# Redesigning a nanobody against an insect peptidylprolyl isomerase

Our target was a peptidylprolyl isomerase from Pterygota, or possibly one domain of it: MVKKTLQGGVAIEDLKIGNGPVAKPGRMVSVYYIGRLKQNNKSFDSTQQGPGFKFRLGSNEVIKGWDLGVAGMKVGGKRKIVCPPHMAYGSKGSPPVIPPNSTLVFEVELKGVN

Our starting binder was this nanobody, numbered sequentially along its chain: QVQLVESGGGSVQAGGSLRLSCAASGSTISRATMGWYRQAPGKQRELVAAISSLGETYYADFVKGRFTISRDNAKNTVYLQMNSLKPEDTAVYYCKATDLRYSSDNDKYGYWGQGTQVTVSS

Predicted structure:
Amino acid sequence: MVKKTLQGGVAIEDLKIGNGPVAKPGRMVSVYYIGRLKQNNKSFDSTQQGPGFKFRLGSNEVIKGWDLGVAGMKVGGKRKIVCPPHMAYGSKGSPPVIPPNSTLVFEVELKGVN
Amino acid sequence: QVQLVESGGGSVQAGGSLRLSCAASGSTISRATMGWYRQAPGKQRELVAAISSLGETYYADFVKGRFTISRDNAKNTVYLQMNSLKPEDTAVYYCKATDLRYSSDNDKYGYWGQGTQVTVSS
């Protein structure tokens, strides 16, 4: 397992390497995930069943840490992605669920690439 | 686009109760954090209560157990049961939907309703 730090301080660690198509910017991807606050490990959101959460990678639909951290995953893979505040919800947060200046920890499973 | 319509406001005597509803259309709210906010004249809009997509509830300190937020995802609706109302609860109450799956830098994913007036007389 390799921990890697990406632009903006986004940290990734592959928990499982997939063997399917690769997630490239511009493609529609589908994911399962659990998101937690780093400070207390409390889960704030998840999608773990059904068709998954779909978004266009690299198009600023999701937080910056996801656009960077999901790129390069292969379908069937699982990745831990740690997003510092400026790559997530910043100094504003999304109160009350996401406090200001929160570091977020995600486990993401890539379910599909269009 | 989610559209939110609040209802259930009105005038009540102190100690009374009201039940606010927030009906959503255009998209399901099952993945959204739903919140109730209020704004009295000359004051800033403030959180009253919120319920996350995972069902966790949050309350402002001034609520002190008097209000209960709930959601019915099948009806695409969020409720605020307000008991033991006080004159200081007088305000316009707004419903808000935020989908934490999307970037907060993109205003497309945070939506407010038009508000419903609550007036509590002594």
């Amino acid at each position: 397992m390799v921990k890697k730090t990406l632009q903006g301080g986004v940290a990734i660690e592959d928990l499982k390497i997939g063997n399917g198509p690769v997630a490239k910017p511009g493609r529609m991807v589908s994911v399962y995930y659990i998101g937690r606050l780093k400070q207390n490990n409390k889960s704030f959101d998840s999608t773990q069943q059904g068709p998954g959460f779909k978004f266009r990678l690299g198009s600023n639909e999701v937080i910056k840490g996801w656009d960077l951290g999901v790129a390069g995953m292969k379908v069937g893979g699982k990745r831990k992605i740690v997003c510092p505040p400026h790559m997530a919800y910043g100094s504003k947060g999304s109160p009350p669920v996401i406090p200001p200046n929160s570091t977020l920890v995600f486990e993401v499973e890539l379910k599909g690439v269009n | 686009q989610v559209q939110l319509v609040e209802s259930g406001g009105g005038s009540v005597q102190a100690g009374g109760s009201l039940r606010l509803s927030c009906a959503a259309s255009g998209s399901t709210i099952s993945r959204a954090t739903m919140g109730w906010y209020r704004q009295a004249p000359g004051k800033q809009r403030e959180l009253v209560a919120a319920i996350s997509s995972l069902g966790e509830t949050y309350y402002a300190d001034f609520v002190k157990g008097r209000f209960t937020i709930s959601r019915d995802n099948a009806k695409n609706t969020v409720y605020l049961q307000m008991n033991s109302l006080k004159p200081e609860d007088t305000a316009v109450y707004y419903c808000k939907a935020t989908d934490l799956r999307y970037s907060s830098d993109n205003d497309k994913y945070g939506y407010w309703g038009q508000g419903t007036q609550v007036t509590v007389s002594s």

Nobody measured binding here; every structure and outcome came from a predictive model.

## Round 1: T98L

We began with T98L, in the binder's CDR3, where threonine only grazed the target's S94. Scoring the change suggested much poorer binding.

The model could no longer place the binder with confidence. Leucine may have been too bulky, or the threonine may have supported the loop's shape. The starting design remained our template, the best design so far.

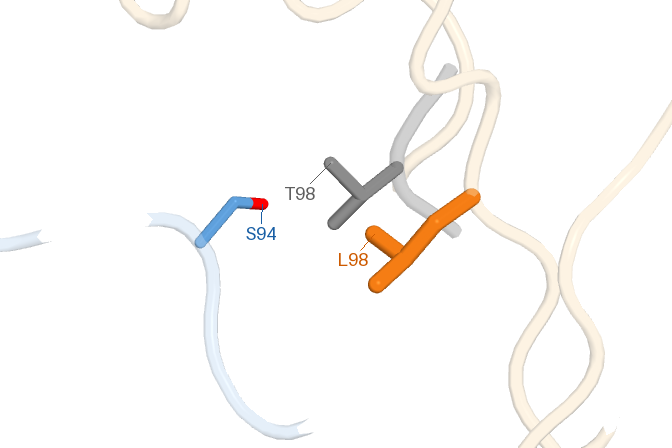
T98L beside target S94, with old side chains in gray, new ones in orange and target residues in blue. Throughout, dashed lines are the polar contacts of just the one model drawn; the text goes by what most predictions agree on, which may be fewer bonds.

## Round 2: L100F and S104G

Next came L100F and S104G, both in CDR3. L100 lay against the target's V97 and I98, its backbone hydrogen-bonded to target Y89, while S104 rested on that same tyrosine. The predicted effect on affinity was detrimental.

F100 kept the leucine's contacts and added target S94. G104 lost Y89 and merely brushed target I63. Either change could have been responsible, and neither was kept.

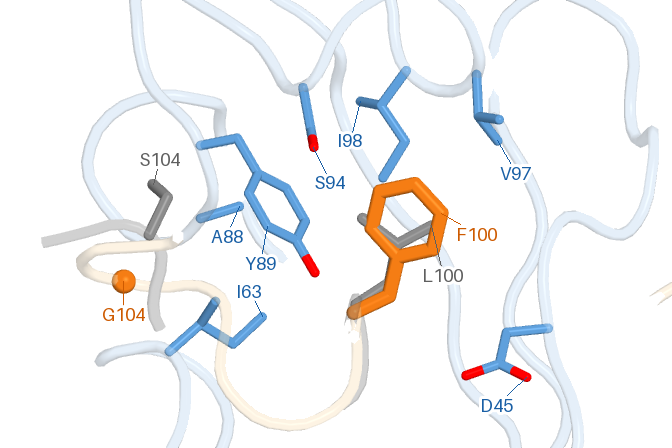
L100F and S104G, with target I63, Y89, S94, V97 and I98.

## Round 3: R31Q

R31Q took us to CDR1, where arginine hydrogen-bonded to the target's T47 and the backbone of its S46. The change rendered the binder more potent at binding, according to the model.

Glutamine held only the bond to T47, so the contacts did not explain the gain. Perhaps a shorter, neutral side chain was easier to accommodate there. This design became the template.

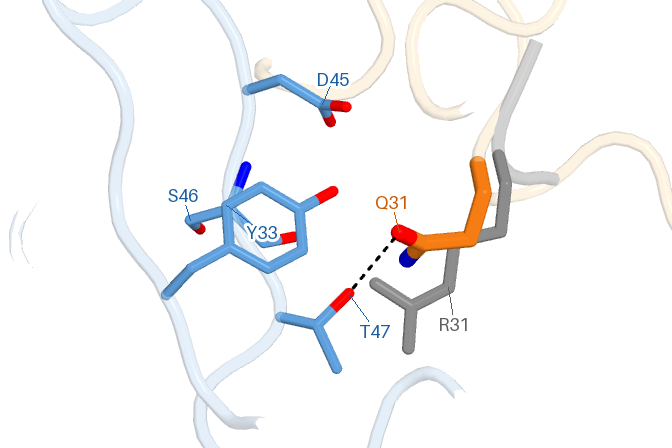
R31Q, with target Y33, D45, S46 and T47.

## Round 4: L100F

With Q31 in place, L100F was tried alone, replacing the leucine that met target V97, I98 and Y89. Scoring it suggested poorer binding.

Phenylalanine kept the backbone bond and touched more of the target: F44, Y89, S94, V97 and I98. So a broader contact was no guarantee of a better prediction. The rigid ring may have fitted less comfortably than leucine, which stayed.

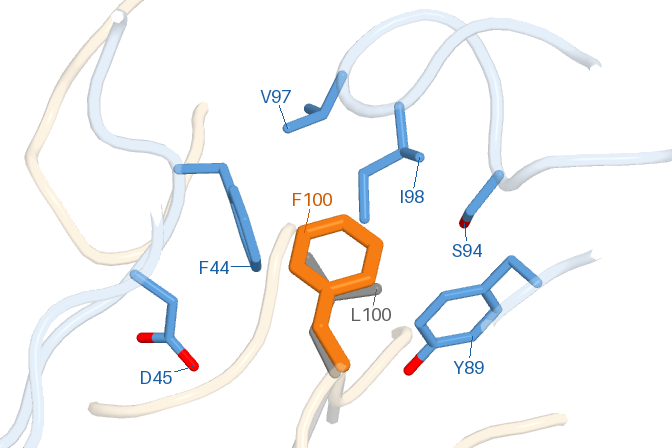
L100F, with target F44, Y89, S94, V97 and I98.

## Round 5: L100K

L100K put a positive charge where the binder's leucine lay against target V97 and I98. The expected effect on affinity was strongly detrimental.

No reliable binding arrangement emerged. Burying a charge against hydrocarbon side chains means stripping away its water with little in return, and that was the likely trouble. The template stood.

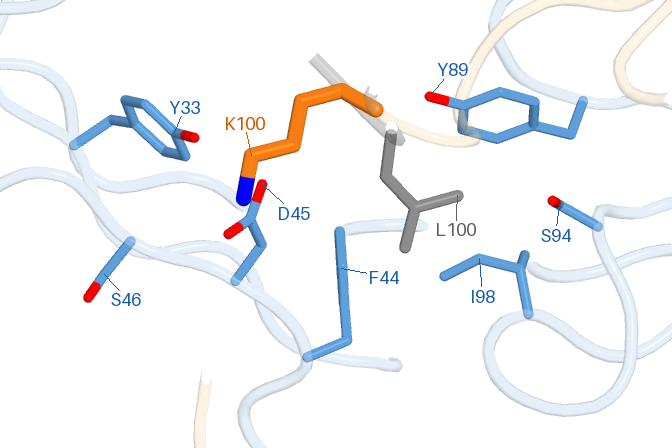
L100K laid onto the earlier design's pose, with target F44, D45, Y89 and I98.

## Round 6: Y58E

Now to CDR2 and Y58E. The binder's tyrosine covered P96 and V97, in a target loop. The change was predicted to render the binder far less potent at binding.

Glutamate formed a salt bridge with target K42 but left P96 and V97. Aromatic rings stack well against proline, and the new charge pair apparently could not replace that contact. We kept the tyrosine.

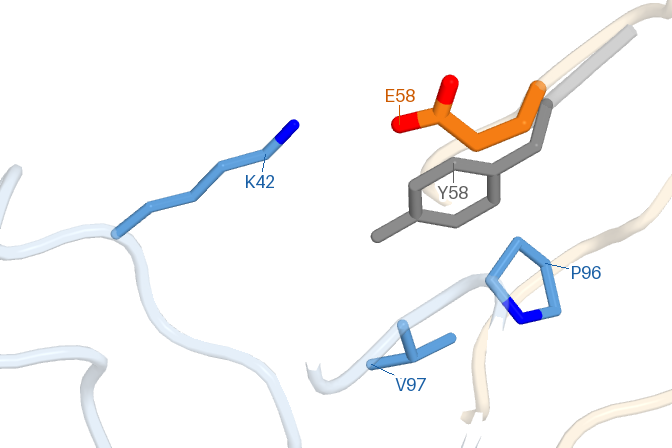
Y58E, with target K42, P96 and V97.

## Round 7: R101H

R101H altered the CDR3 arginine that lay against Y33 and F53, aromatic residues on the target's strands. Scoring it suggested much poorer binding.

The model found no pose it could trust. Arginine can reach a long way and lay its flat, charged tip against aromatic rings; histidine, shorter and mostly neutral, probably could not do the same. The change was dropped.

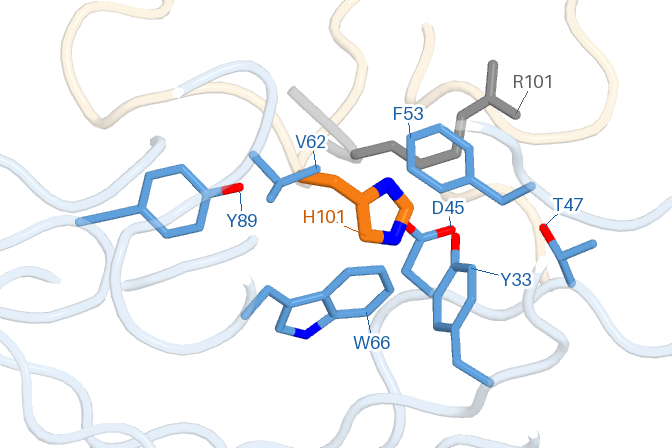
R101H, with target Y33, D45, F53, V62, W66 and Y89.

## Round 8: L100R

With L100R, arginine replaced the binder's leucine beside target V97, I98 and Y89. Its computed effect on affinity was severely detrimental.

As with lysine, the binder's placement became uncertain. Together with phenylalanine, these results pointed to a site that preferred a nonpolar side chain of moderate size. Leucine stayed.

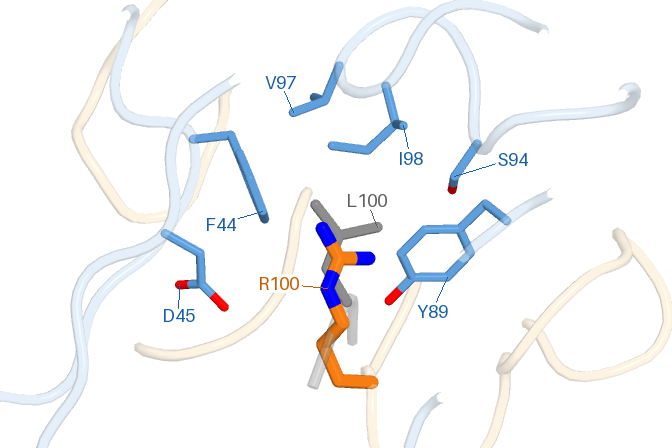
L100R laid onto the earlier design's pose, with target D45, Y89, V97 and I98.

## Round 9: Y58L

Y58L offered target P96 and V97 an aliphatic side chain in place of the binder's tyrosine ring. In the model, this rendered the binder much less potent at binding.

Leucine touched P96 but lost V97, and the binder's T33 picked up a contact with P96. Hydrophobicity alone seemed insufficient; the tyrosine's breadth probably mattered too. The template was unchanged.

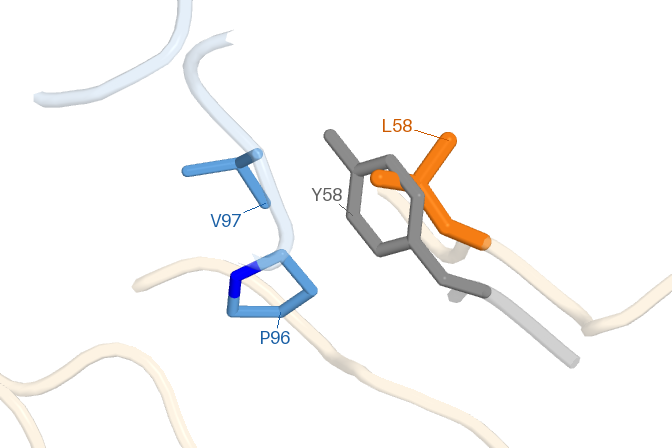
Y58L, with target P96 and V97.

## Round 10: R101F

R101F brought an aromatic ring to the binder position where arginine met target Y33 and F53. Scoring this change suggested far poorer binding.

No dependable complex was predicted. Phenylalanine, like histidine, lacked arginine's reach and firm positive charge, so a ring among rings was apparently not enough. We retained R101.

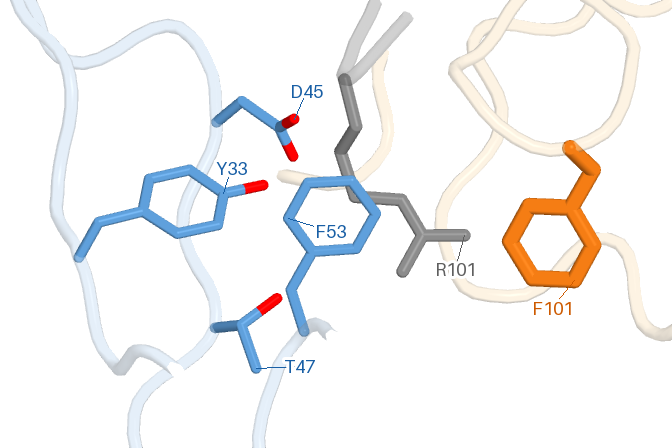
R101F laid onto the earlier design's pose, with target Y33, D45, T47 and F53.

## Round 11: S53G

Back in CDR2, S53G removed the serine side chain at a position hydrogen-bonded to the target's D45. The modelled effect on affinity was detrimental.

Glycine made no lasting contact with the target. A hydroxyl is a good partner for a carboxylate, so losing that bond was a plausible cause, perhaps along with a looser loop. Serine stayed.

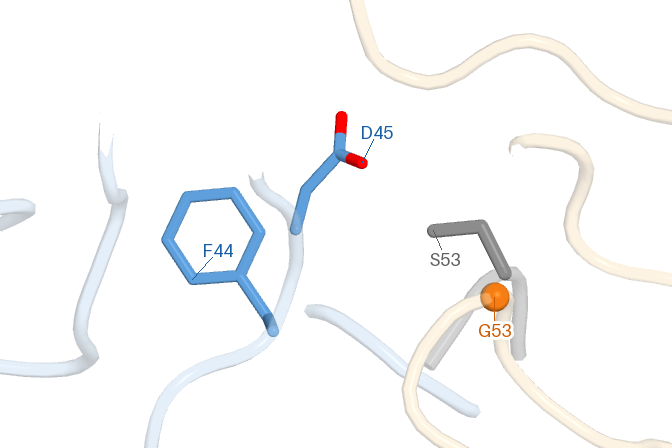
S53G, with target F44 and D45.

## Round 12: S53P and Y58W

Here S53P came together with Y58W. The binder's serine had bonded to target D45, and its tyrosine had covered target P96 and V97. The pair was predicted to render the binder far less potent at binding.

Proline, unable to donate a hydrogen bond, only skimmed target F44 and D45. Tryptophan retained P96 and V97 and added a bond to the backbone of P96. Losing the D45 bond may again have hurt, but tryptophan was never tested alone, so its share remained unknown. Both changes were discarded.

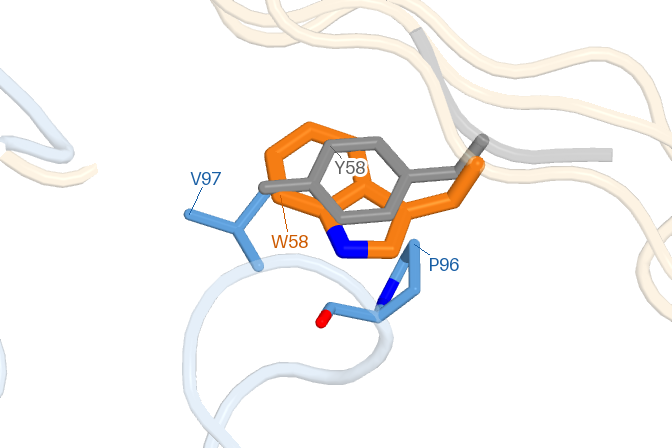
Y58W, with target P96 and V97.

## Round 13: L54Q

L54Q made a CDR2 position polar where leucine had lain along target S43, F44 and D45. Scoring it suggested poorer binding.

Glutamine stayed against F44 and D45, lost S43 and gained a hydrogen bond to target S46. That bond, competing with water, may have been worth less than the leucine's nonpolar cover. The template kept L54.

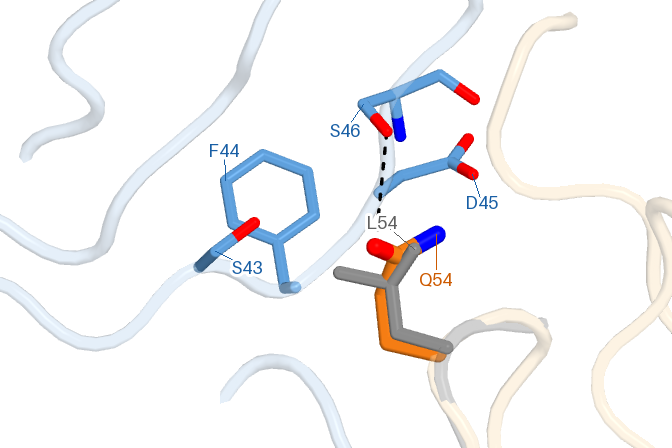
L54Q, with target S43, F44, D45 and S46.

## Round 14: S52T and Y58H

S52T and Y58H were paired in CDR2. The serine had only lightly touched target F44 and V97, while the tyrosine spanned target P96 and V97. Their predicted effect on affinity was detrimental.

Threonine settled against V97, and histidine reached only P96. The setback was milder than with Y58L, perhaps because a ring remained or because threonine took over at V97. We could not separate the two, and neither went forward.

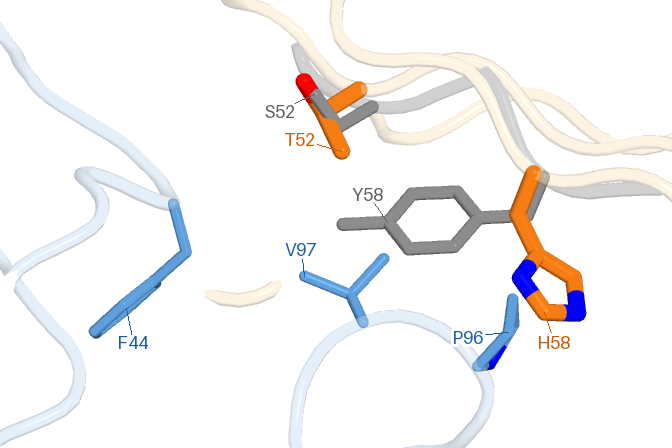
S52T and Y58H, with target F44, P96 and V97.

## Round 15: Y58R and R101V

Y58R and R101V replaced the binder's tyrosine over target P96 and V97 and its arginine against target Y33 and F53. Together they were expected to render the binder much less potent at binding.

The model could not settle on a convincing pose. Both positions had been sensitive to single changes, so either might have been enough. The template held.

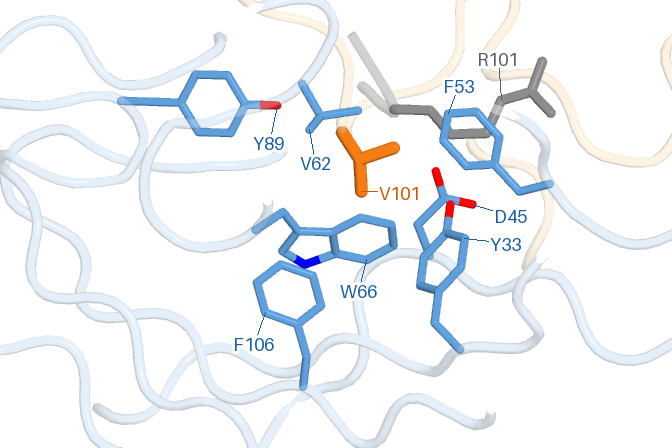
R101V, with target Y33, D45, F53, V62, W66, Y89 and F106.

## Round 16: E56D and G110S

Then came E56D in CDR2 and G110S in CDR3. The glutamate leaned on target K42 and formed a salt bridge with it; the glycine had no persistent target contact. Scoring the pair suggested much better binding.

Aspartate still touched K42, without the salt bridge, and S110 also stayed clear of the target. The gains appeared elsewhere in CDR3: N106 hydrogen-bonded to the backbone of target E61, while Y109 lay against target Y89 and bonded to target S94. Serine might have steadied the loop, but neither change was tested alone, so neither could take the credit. Both were kept.

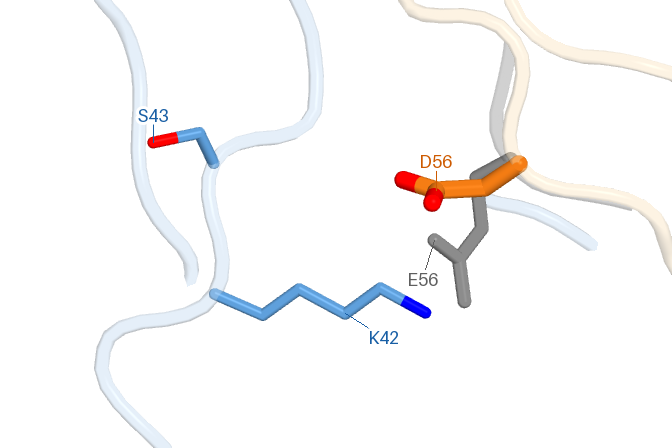
E56D, with target K42 and S43.

## What this target wanted

Round 16 gave the best design, carrying R31Q, E56D and G110S. It had a confidently modelled interface and was predicted to bind far better than the start.

Here was its sequence: QVQLVESGGGSVQAGGSLRLSCAASGSTISQATMGWYRQAPGKQRELVAAISSLGDTYYADFVKGRFTISRDNAKNTVYLQMNSLKPEDTAVYYCKATDLRYSSDNDKYSYWGQGTQVTVSS

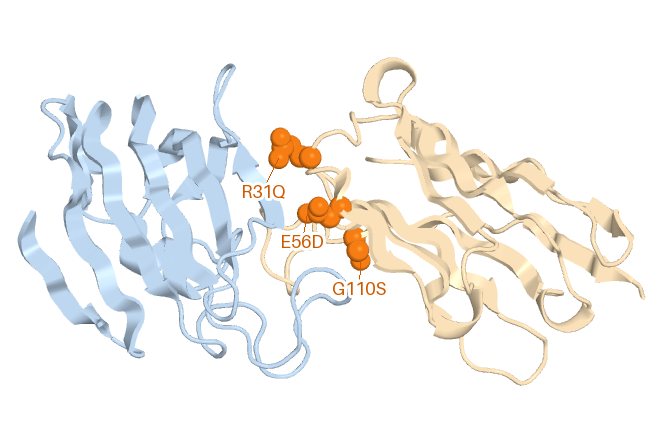
The whole final complex, with the target pale blue, the binder pale orange and side chains that differ from the start as orange spheres.

So what did the predictions favor? Around the target's P96, V97 and I98, they favored a fitted, largely nonpolar surface: a broad tyrosine at binder position 58 and a medium-sized leucine at 100, with the binder's T33, L47 and A50 alongside. Against target Y33 and F53, they favored the long, cationic R101.

Along target residues 43 to 47, the preferred binder had leucine at 54, a small hydrogen-bond donor at 53 and neutral glutamine at 31, which in the final model bonded to D45, T47 and the backbone of S46. The binder's S103 and N106 held the target's backbone around E61, and its Y102, S104 and Y109 gathered around target Y89. Aspartate at 56 and serine at 110 were favored as a pair, with no salt bridge to target K42 required.

The predictions argued against leucine at binder position 98, a positive charge or bulky ring at 100, and replacing S53, Y58 or R101 with the residues tried. They also warned against trading a fitted nonpolar contact for a new hydrogen bond or salt bridge.